Mutating a nanobody against a bacterial TfoX N-terminal domain-containing protein

The target was a bacterial TfoX N-terminal domain-containing protein, or possibly one domain of it: MIDPDRIARYERLVASNSNFELKGKNMLFTSVNGYMFSQLNKAGELGIRLSKEDGEEFIKTYQSSLFKSYGAVMRGYVVLPDSMLDNTALAAKFLQKSYEFVLSLPPK

The starting nanobody, numbered sequentially along its chain, was: EVQLVESGGGLVQAGGSLRLSCAASGSIFNIAGVGWYRQAPGKQRVVVASIYSSGLIVYSNSVKGRFTISRDNAKNTVYLQMNSLKPEDTAVYYCWLLQRGGPDYWGQGTQVTVSS

The predicted pose of the binder on its target:
């Protein structure tokens, strides 16, 4: 069961930018142009989608890991660590970077 | 600016009920969420119940089945119906409003005291 505080922090992060819209009920996520770019998994971890290069750099820089949902690694997603969630401005910058990455993809 | 004013707190015996109200006023736009937090003496403020613009309603495990959050959009008011109260529910209860693209807003708090 996802901690209600985790849900509130994700909602606050998403609300930091009026271009972002939180969707879902059982699984909370953000998407644009048919592409998901962030998700809160059942373990309460927040995953963001980045390019391969940016994702590898993110994992190295912030000692993060590949994001899993329903027990499976989700391609292109990295875990946004708890220490970054305590810095809302930094977390919002990477969510914006994720949004911009998926906006660069061909619309579905 | 947004102002939030809580009411309905007080002293109640264990097993009793209270209904908290939170009236919101001011420049209220693009609400992403509303809710109730509480802070017991010596503890951090924690979420009790929340309603999000997606329709999601969330309760902490300690209050699930006993508390009900609701809102009346016509009155810009959020409610917390608190049934089967326990001494452990004793805290200051704060109303919370999250605006999209804006800051969080908090009420001044209302004391709830549950005696055995």

All structures and outcomes here were computed predictions, and none came from an experiment.

Step 1 combined A32G, S54N and R100Y. The binder's Ala32 in CDR1 grazed target Glu11 and Ala15, Ser54 in CDR2 had no lasting contact, and Arg100 in CDR3 rested on target Ala15. The predicted interaction lost much of its strength against the running best, here the starting design. No reliable bound arrangement emerged, and the loss could not be assigned to one mutation.

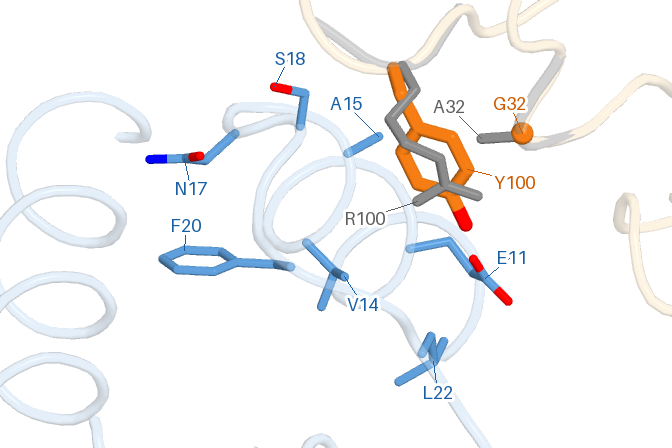
R100Y and A32G are overlaid on the earlier pose near target Glu11, Ala15 and Leu22, with old side chains gray, new ones orange and target residues blue. In every panel, a dashed line is a polar contact in that particular model; the text goes by what most predictions agree on, which may be fewer bonds.

Step 2 paired R100Y with D104E in CDR3. Arg100 lay against target Ala15, and Asp104 formed a salt bridge with target Arg12. Carrying both mutations, the binder was greatly impaired in predicted binding. Its position on the target became uncertain, and since glutamate keeps the negative charge, no simple cause stood out.

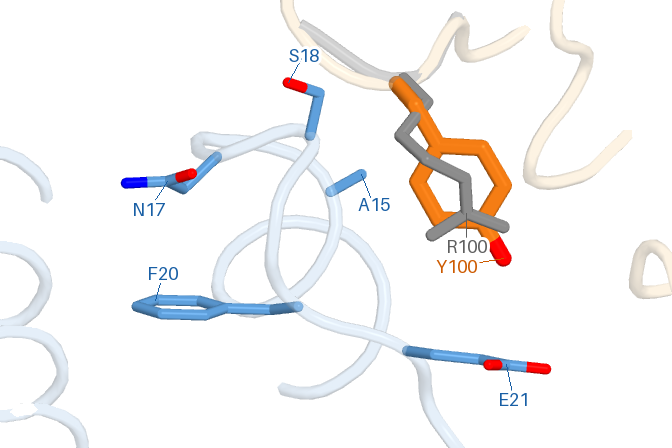
R100Y is overlaid on the earlier pose near target Ala15, Ser18 and Phe20.

Step 3 made A32G alone, removing the methyl group that brushed target Glu11 and Ala15. Once it was introduced, the modelled interaction weakened sharply, leaving no dependable pose. Glycine may have made CDR1 too flexible, and this mutation could have sufficed for the loss in step 1.

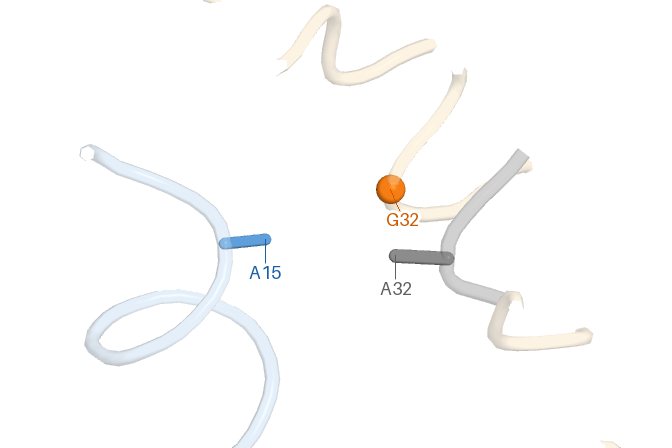
A32G is shown beside target Ala15.

Step 4 changed CDR3 with W96T, L98F and G101N. Trp96 skimmed target Arg12, Leu98 sat against target Glu11, Arg12 and Ala15, and Gly101 shared a backbone hydrogen bond with target Ala15. Predicted affinity sank far below the running best. The variant could not be placed reliably, perhaps because resizing these residues spoiled the fit against the target helix.

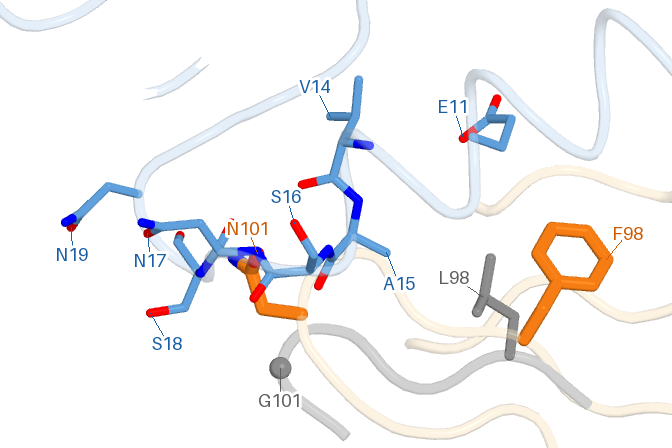
L98F and G101N are overlaid on the earlier pose near target Glu11, Ala15 and Ser16.

Step 5 tried D104W, replacing the aspartate paired with target Arg12. Relative to the running best, it made the computed interaction far weaker, with no clear pose. Tryptophan is bulky and uncharged, so the loss of the salt bridge was a likely cause.

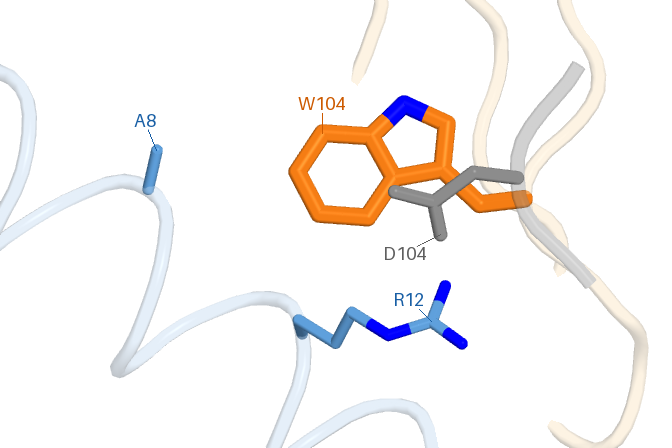
D104W is shown with target Ala8 and Arg12.

Step 6 introduced Y52K, L56P and G101E. In CDR2, Tyr52 leaned on target Ile7 and Glu11, and Leu56 on target Leu28, while Gly101 in CDR3 bonded to the backbone of target Ala15. The binder was predicted to bind far worse than the running best and found no settled position. Lost hydrophobic packing or a strained loop could have been responsible.

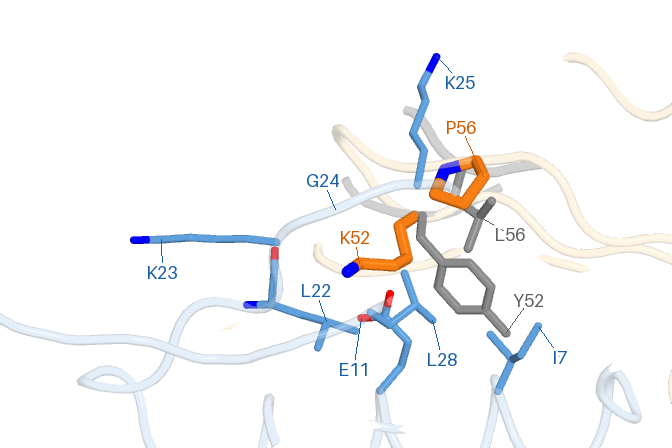
Y52K and L56P are overlaid on the earlier pose near target Ile7, Glu11 and Leu28.

Step 7 made F29S in CDR1 and G102A in CDR3, where neither old residue touched the target consistently. The predicted interaction gained strength over the running best, and both mutations were carried forward. The new residues made no lasting contact either, so the contacts did not explain the gain. An effect on loop shape was possible.

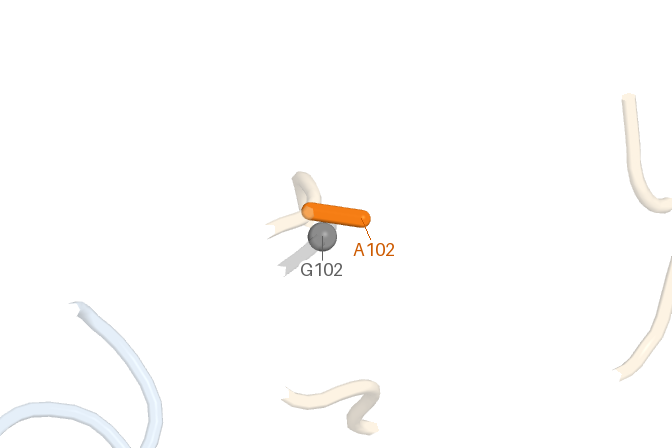
G102A is shown with no target residue close enough to draw.

Step 8 added S54N, R100Y and D104E. Ser54 had no regular partner, Arg100 now rested on target Ala15 and Ser18, and Asp104 paired with target Arg12. With these mutations the binder improved in predicted binding, and all three were kept.

Asn54 lay against target Leu22 and hydrogen-bonded to the backbone of target Gly24. Tyr100 spread over target Val14, Ala15, Phe20 and Glu21, with hydrogen bonds to target Glu11 and the backbone of target Leu22. Glu104 preserved the salt bridge. Elsewhere, the binder's Ala32 settled onto target Glu11, Tyr52 reached target Ala8, and framework Tyr37 hydrogen-bonded to target Arg12. The gain plausibly came from gripping the target's loop as well as its helix. R100Y and D104E had fared badly in step 2, so their value appeared to depend on Asn54, the step 7 mutations, or both.

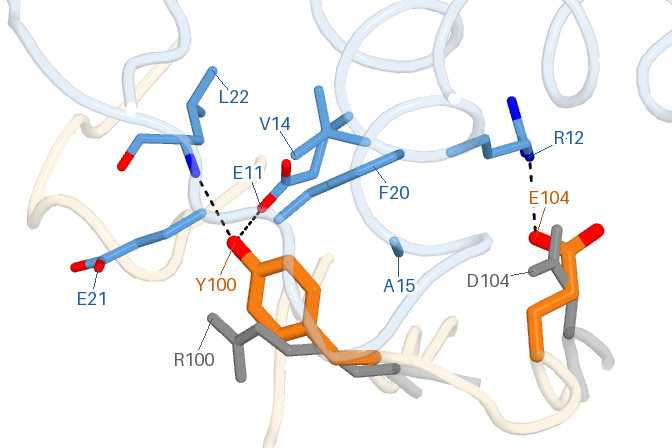
R100Y and D104E are shown with target Glu11, Arg12, Ala15 and Leu22.

Step 9 combined A32L, Y59H and Q99T. Ala32 pressed on target Glu11, while Tyr59 in CDR2 and Gln99 in CDR3 only grazed target Pro4 and Ala15, respectively. Once these were introduced, the modelled interaction weakened greatly and lacked a trustworthy pose. Leucine may have been too large for position 32, though it was never tested alone.

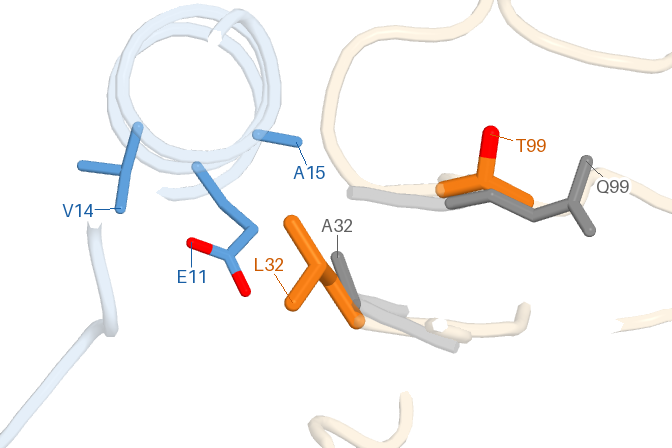
A32L and Q99T are overlaid on the earlier pose near target Glu11, Val14 and Ala15.

Step 10 tried N54Y and Q99Y. Asn54 engaged target Leu22 and Gly24, and Gln99 brushed target Ala15. Expected affinity fell far below the running best, and no convincing complex formed. A tyrosine ring probably could not reproduce asparagine's short-reach hydrogen bond, although Q99Y may also have contributed.

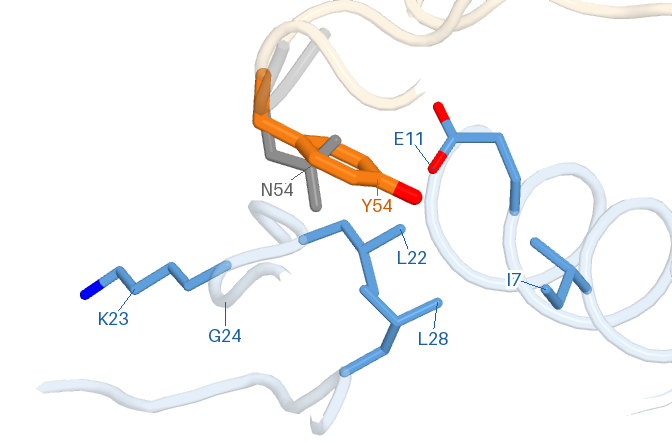
N54Y is shown with target Leu22, Lys23 and Gly24.

Step 11 made Y100L, replacing the tyrosine that linked target Glu11 in the helix with Leu22 in the loop. This made the predicted interaction much weaker than that of the running best, with the pose left unresolved. Leucine is hydrophobic but lacks the flat ring and hydroxyl, which suggested that hydrophobicity alone was not enough here.

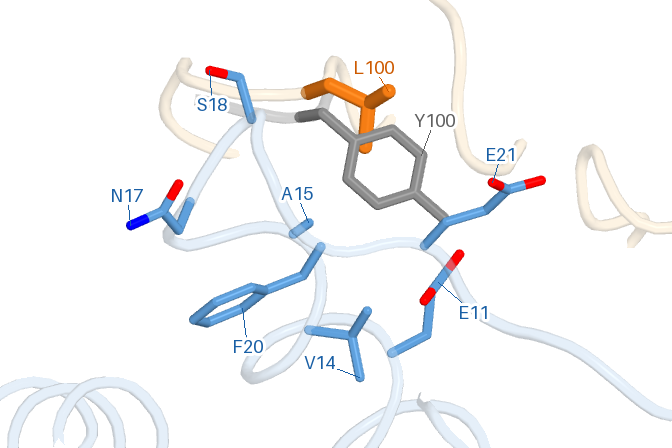
Y100L is overlaid on the earlier pose near target Glu11, Val14 and Phe20.

Step 12 restored starting residues with S29F, N54S and Y100R. Ser29 had no lasting contact, Asn54 held the target loop, and Tyr100 spanned helix and loop. The binder was predicted to bind worse than the running best. Phe29 still had no steady partner, Ser54 merely grazed target Leu22, and Arg100 lay on target Ser18. The binder's Ala32 and Tyr52 also lost their packing against target Glu11 and Ala8, respectively. The missing hydrogen bonds at positions 54 and 100 were a likely cause.

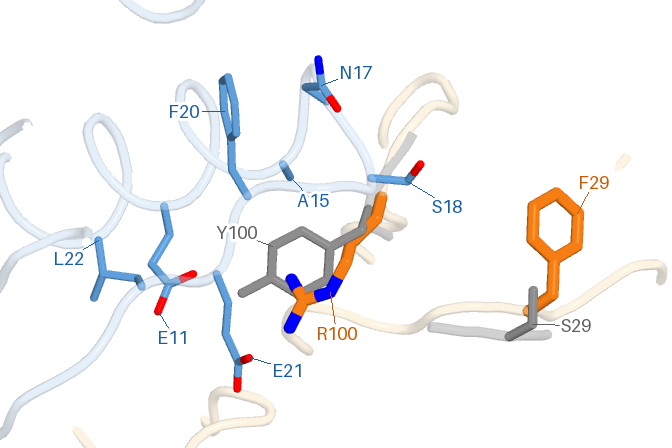
Y100R and S29F are shown in a view that includes target Glu11, Ser18 and Leu22.

Step 13 paired L98Y with E104W. Leu98 sat against target Glu11, Arg12 and Ala15, and Glu104 formed the salt bridge to target Arg12. The computed interaction lost a great deal of strength against the running best, and no firm pose remained. As in step 5, tryptophan removed the charge facing the arginine, and tyrosine may have added crowding.

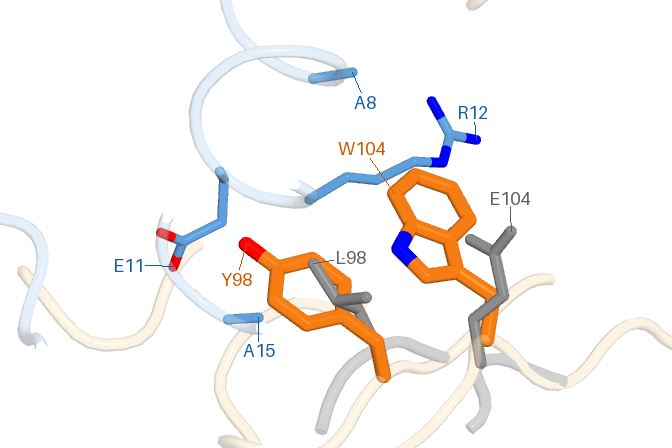
L98Y and E104W are overlaid on the earlier pose near target Glu11, Arg12 and Ala15.

Step 14 changed CDR2 with N54D and G55I. Asn54 bonded to the backbone of target Gly24, and Gly55 lightly touched target Lys25. Carrying these, the binder was severely impaired in predicted binding and could not be positioned with confidence. Aspartate lacks asparagine's hydrogen-bond donor, and isoleucine resists backbone turns that glycine allows, so either could have mattered.

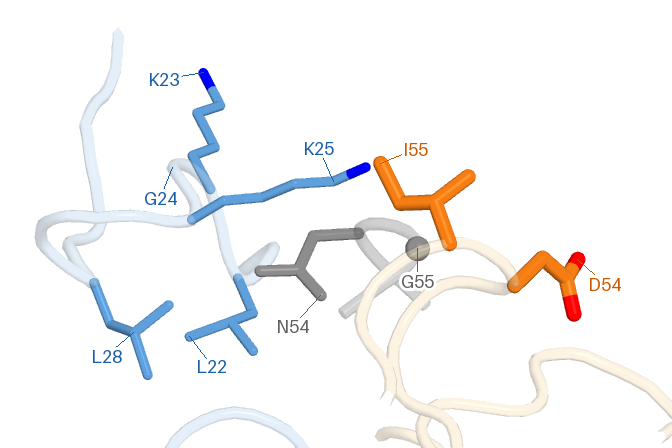
N54D and G55I are overlaid on the earlier pose near target Leu22, Gly24 and Lys25.

Step 15 made G33A in CDR1, where glycine had no consistent target contact. Once it was introduced, the predicted interaction strengthened, and this variant became the running best. Ala33 only brushed target Glu11, but the binder's Trp96 now packed against target Ala8. The added methyl may have steadied the loop or adjusted neighbouring side chains.

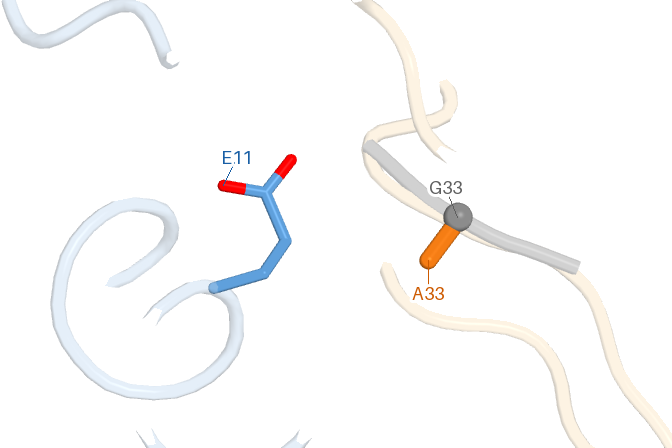
G33A is shown beside target Glu11.

Step 16 tried N54E at the asparagine that contacted target Leu22 and Gly24. Modelled affinity dropped far below the running best, without a credible pose. Glutamate is longer and charged, and its side chain cannot donate a hydrogen bond, so it probably suited the target's loop backbone poorly.

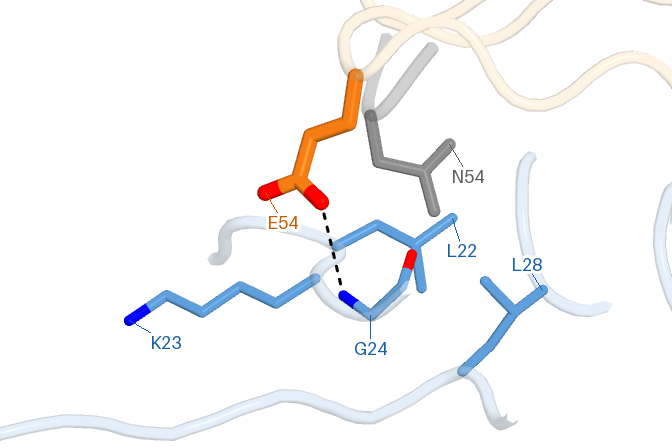
N54E is shown with target Leu22, Lys23 and Gly24.

Step 17 made Y100G. Tyr100 covered target Val14, Ala15, Ser18 and Glu21 and hydrogen-bonded to target Glu11 and Leu22. Relative to the running best, the mutation made the predicted interaction far weaker. No reliable complex emerged, consistent with removing a side chain that anchored CDR3.

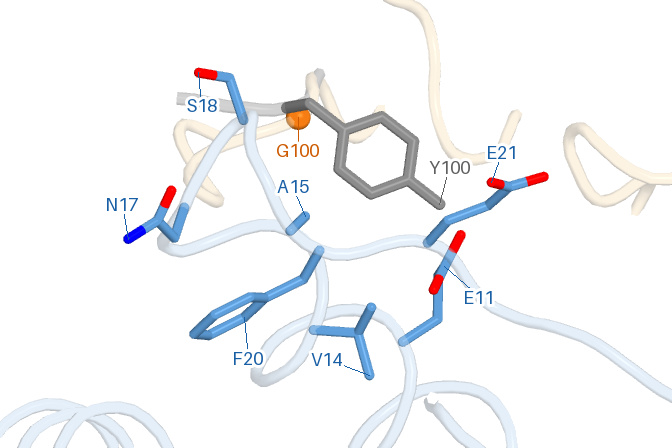
Y100G is overlaid on the earlier pose near target Glu11, Val14, Ala15 and Glu21.

Step 18 made N54S alone, shortening the residue that lay on target Leu22 and bonded to target Gly24. The binder was predicted to bind far worse than the running best and had no well-defined pose. Serine was probably too short to make the same bond. The loss had been milder in step 12, where Ser54 came with Arg100 in a different background, hinting that Tyr100 and Asn54 worked as a pair.

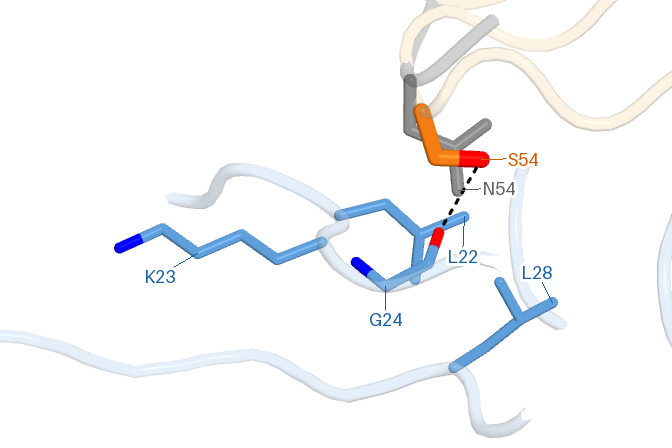
N54S is shown with target Leu22, Gly24 and Leu28.

The best design overall came from step 15. It carried F29S, G33A, S54N, R100Y, G102A and D104E, had a confidently modelled interface, and was predicted to bind far better than the starting nanobody.

Its sequence was: EVQLVESGGGLVQAGGSLRLSCAASGSISNIAAVGWYRQAPGKQRVVVASIYSNGLIVYSNSVKGRFTISRDNAKNTVYLQMNSLKPEDTAVYYCWLLQYGAPEYWGQGTQVTVSS

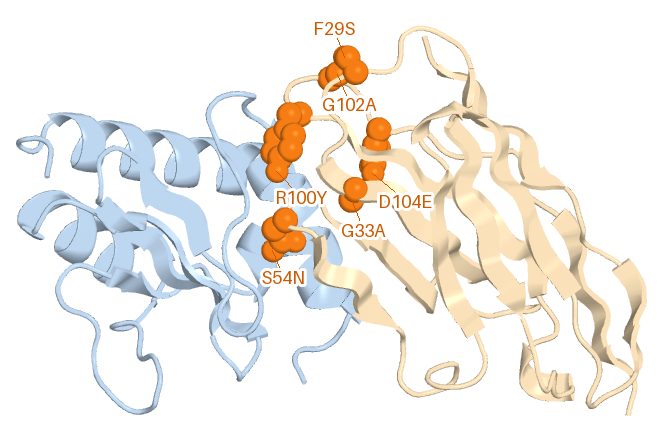
The whole final complex is shown with the target pale blue, the binder pale orange and the side chains that differ from the start as orange spheres.

The predictions favored a binder that held both the target's helix and the loop after it. Tyrosine at binder position 100 bridged the two with its ring and hydrogen bonds, while asparagine at 54 offered a neutral amide to the backbone of target Gly24. Neither fared well without the other. Target Arg12 was best served by an acidic residue at 104, alongside the binder's Tyr37, Trp96 and Leu98.

The binder's Val47, Tyr52, Leu56 and Val58 supplied largely hydrophobic packing across target Pro4, Ile7, Ala8 and Leu28. Ser53 hydrogen-bonded to target Glu11, and Gly101 to the backbone of target Ala15, though none of these binder positions was tested alone. Near target Glu11, alanine was favored over glycine at binder positions 32 and 33, and away from the contacts Ser29 and Ala102 were favored together.

The predictions argued against tryptophan at 104, leucine or glycine at 100, and every replacement tried for Asn54. Aromatic residues at 98, leucine at 32 and proline at 56 also appeared in strongly disfavored variants, but only in combination with other mutations, so the case against them was less certain.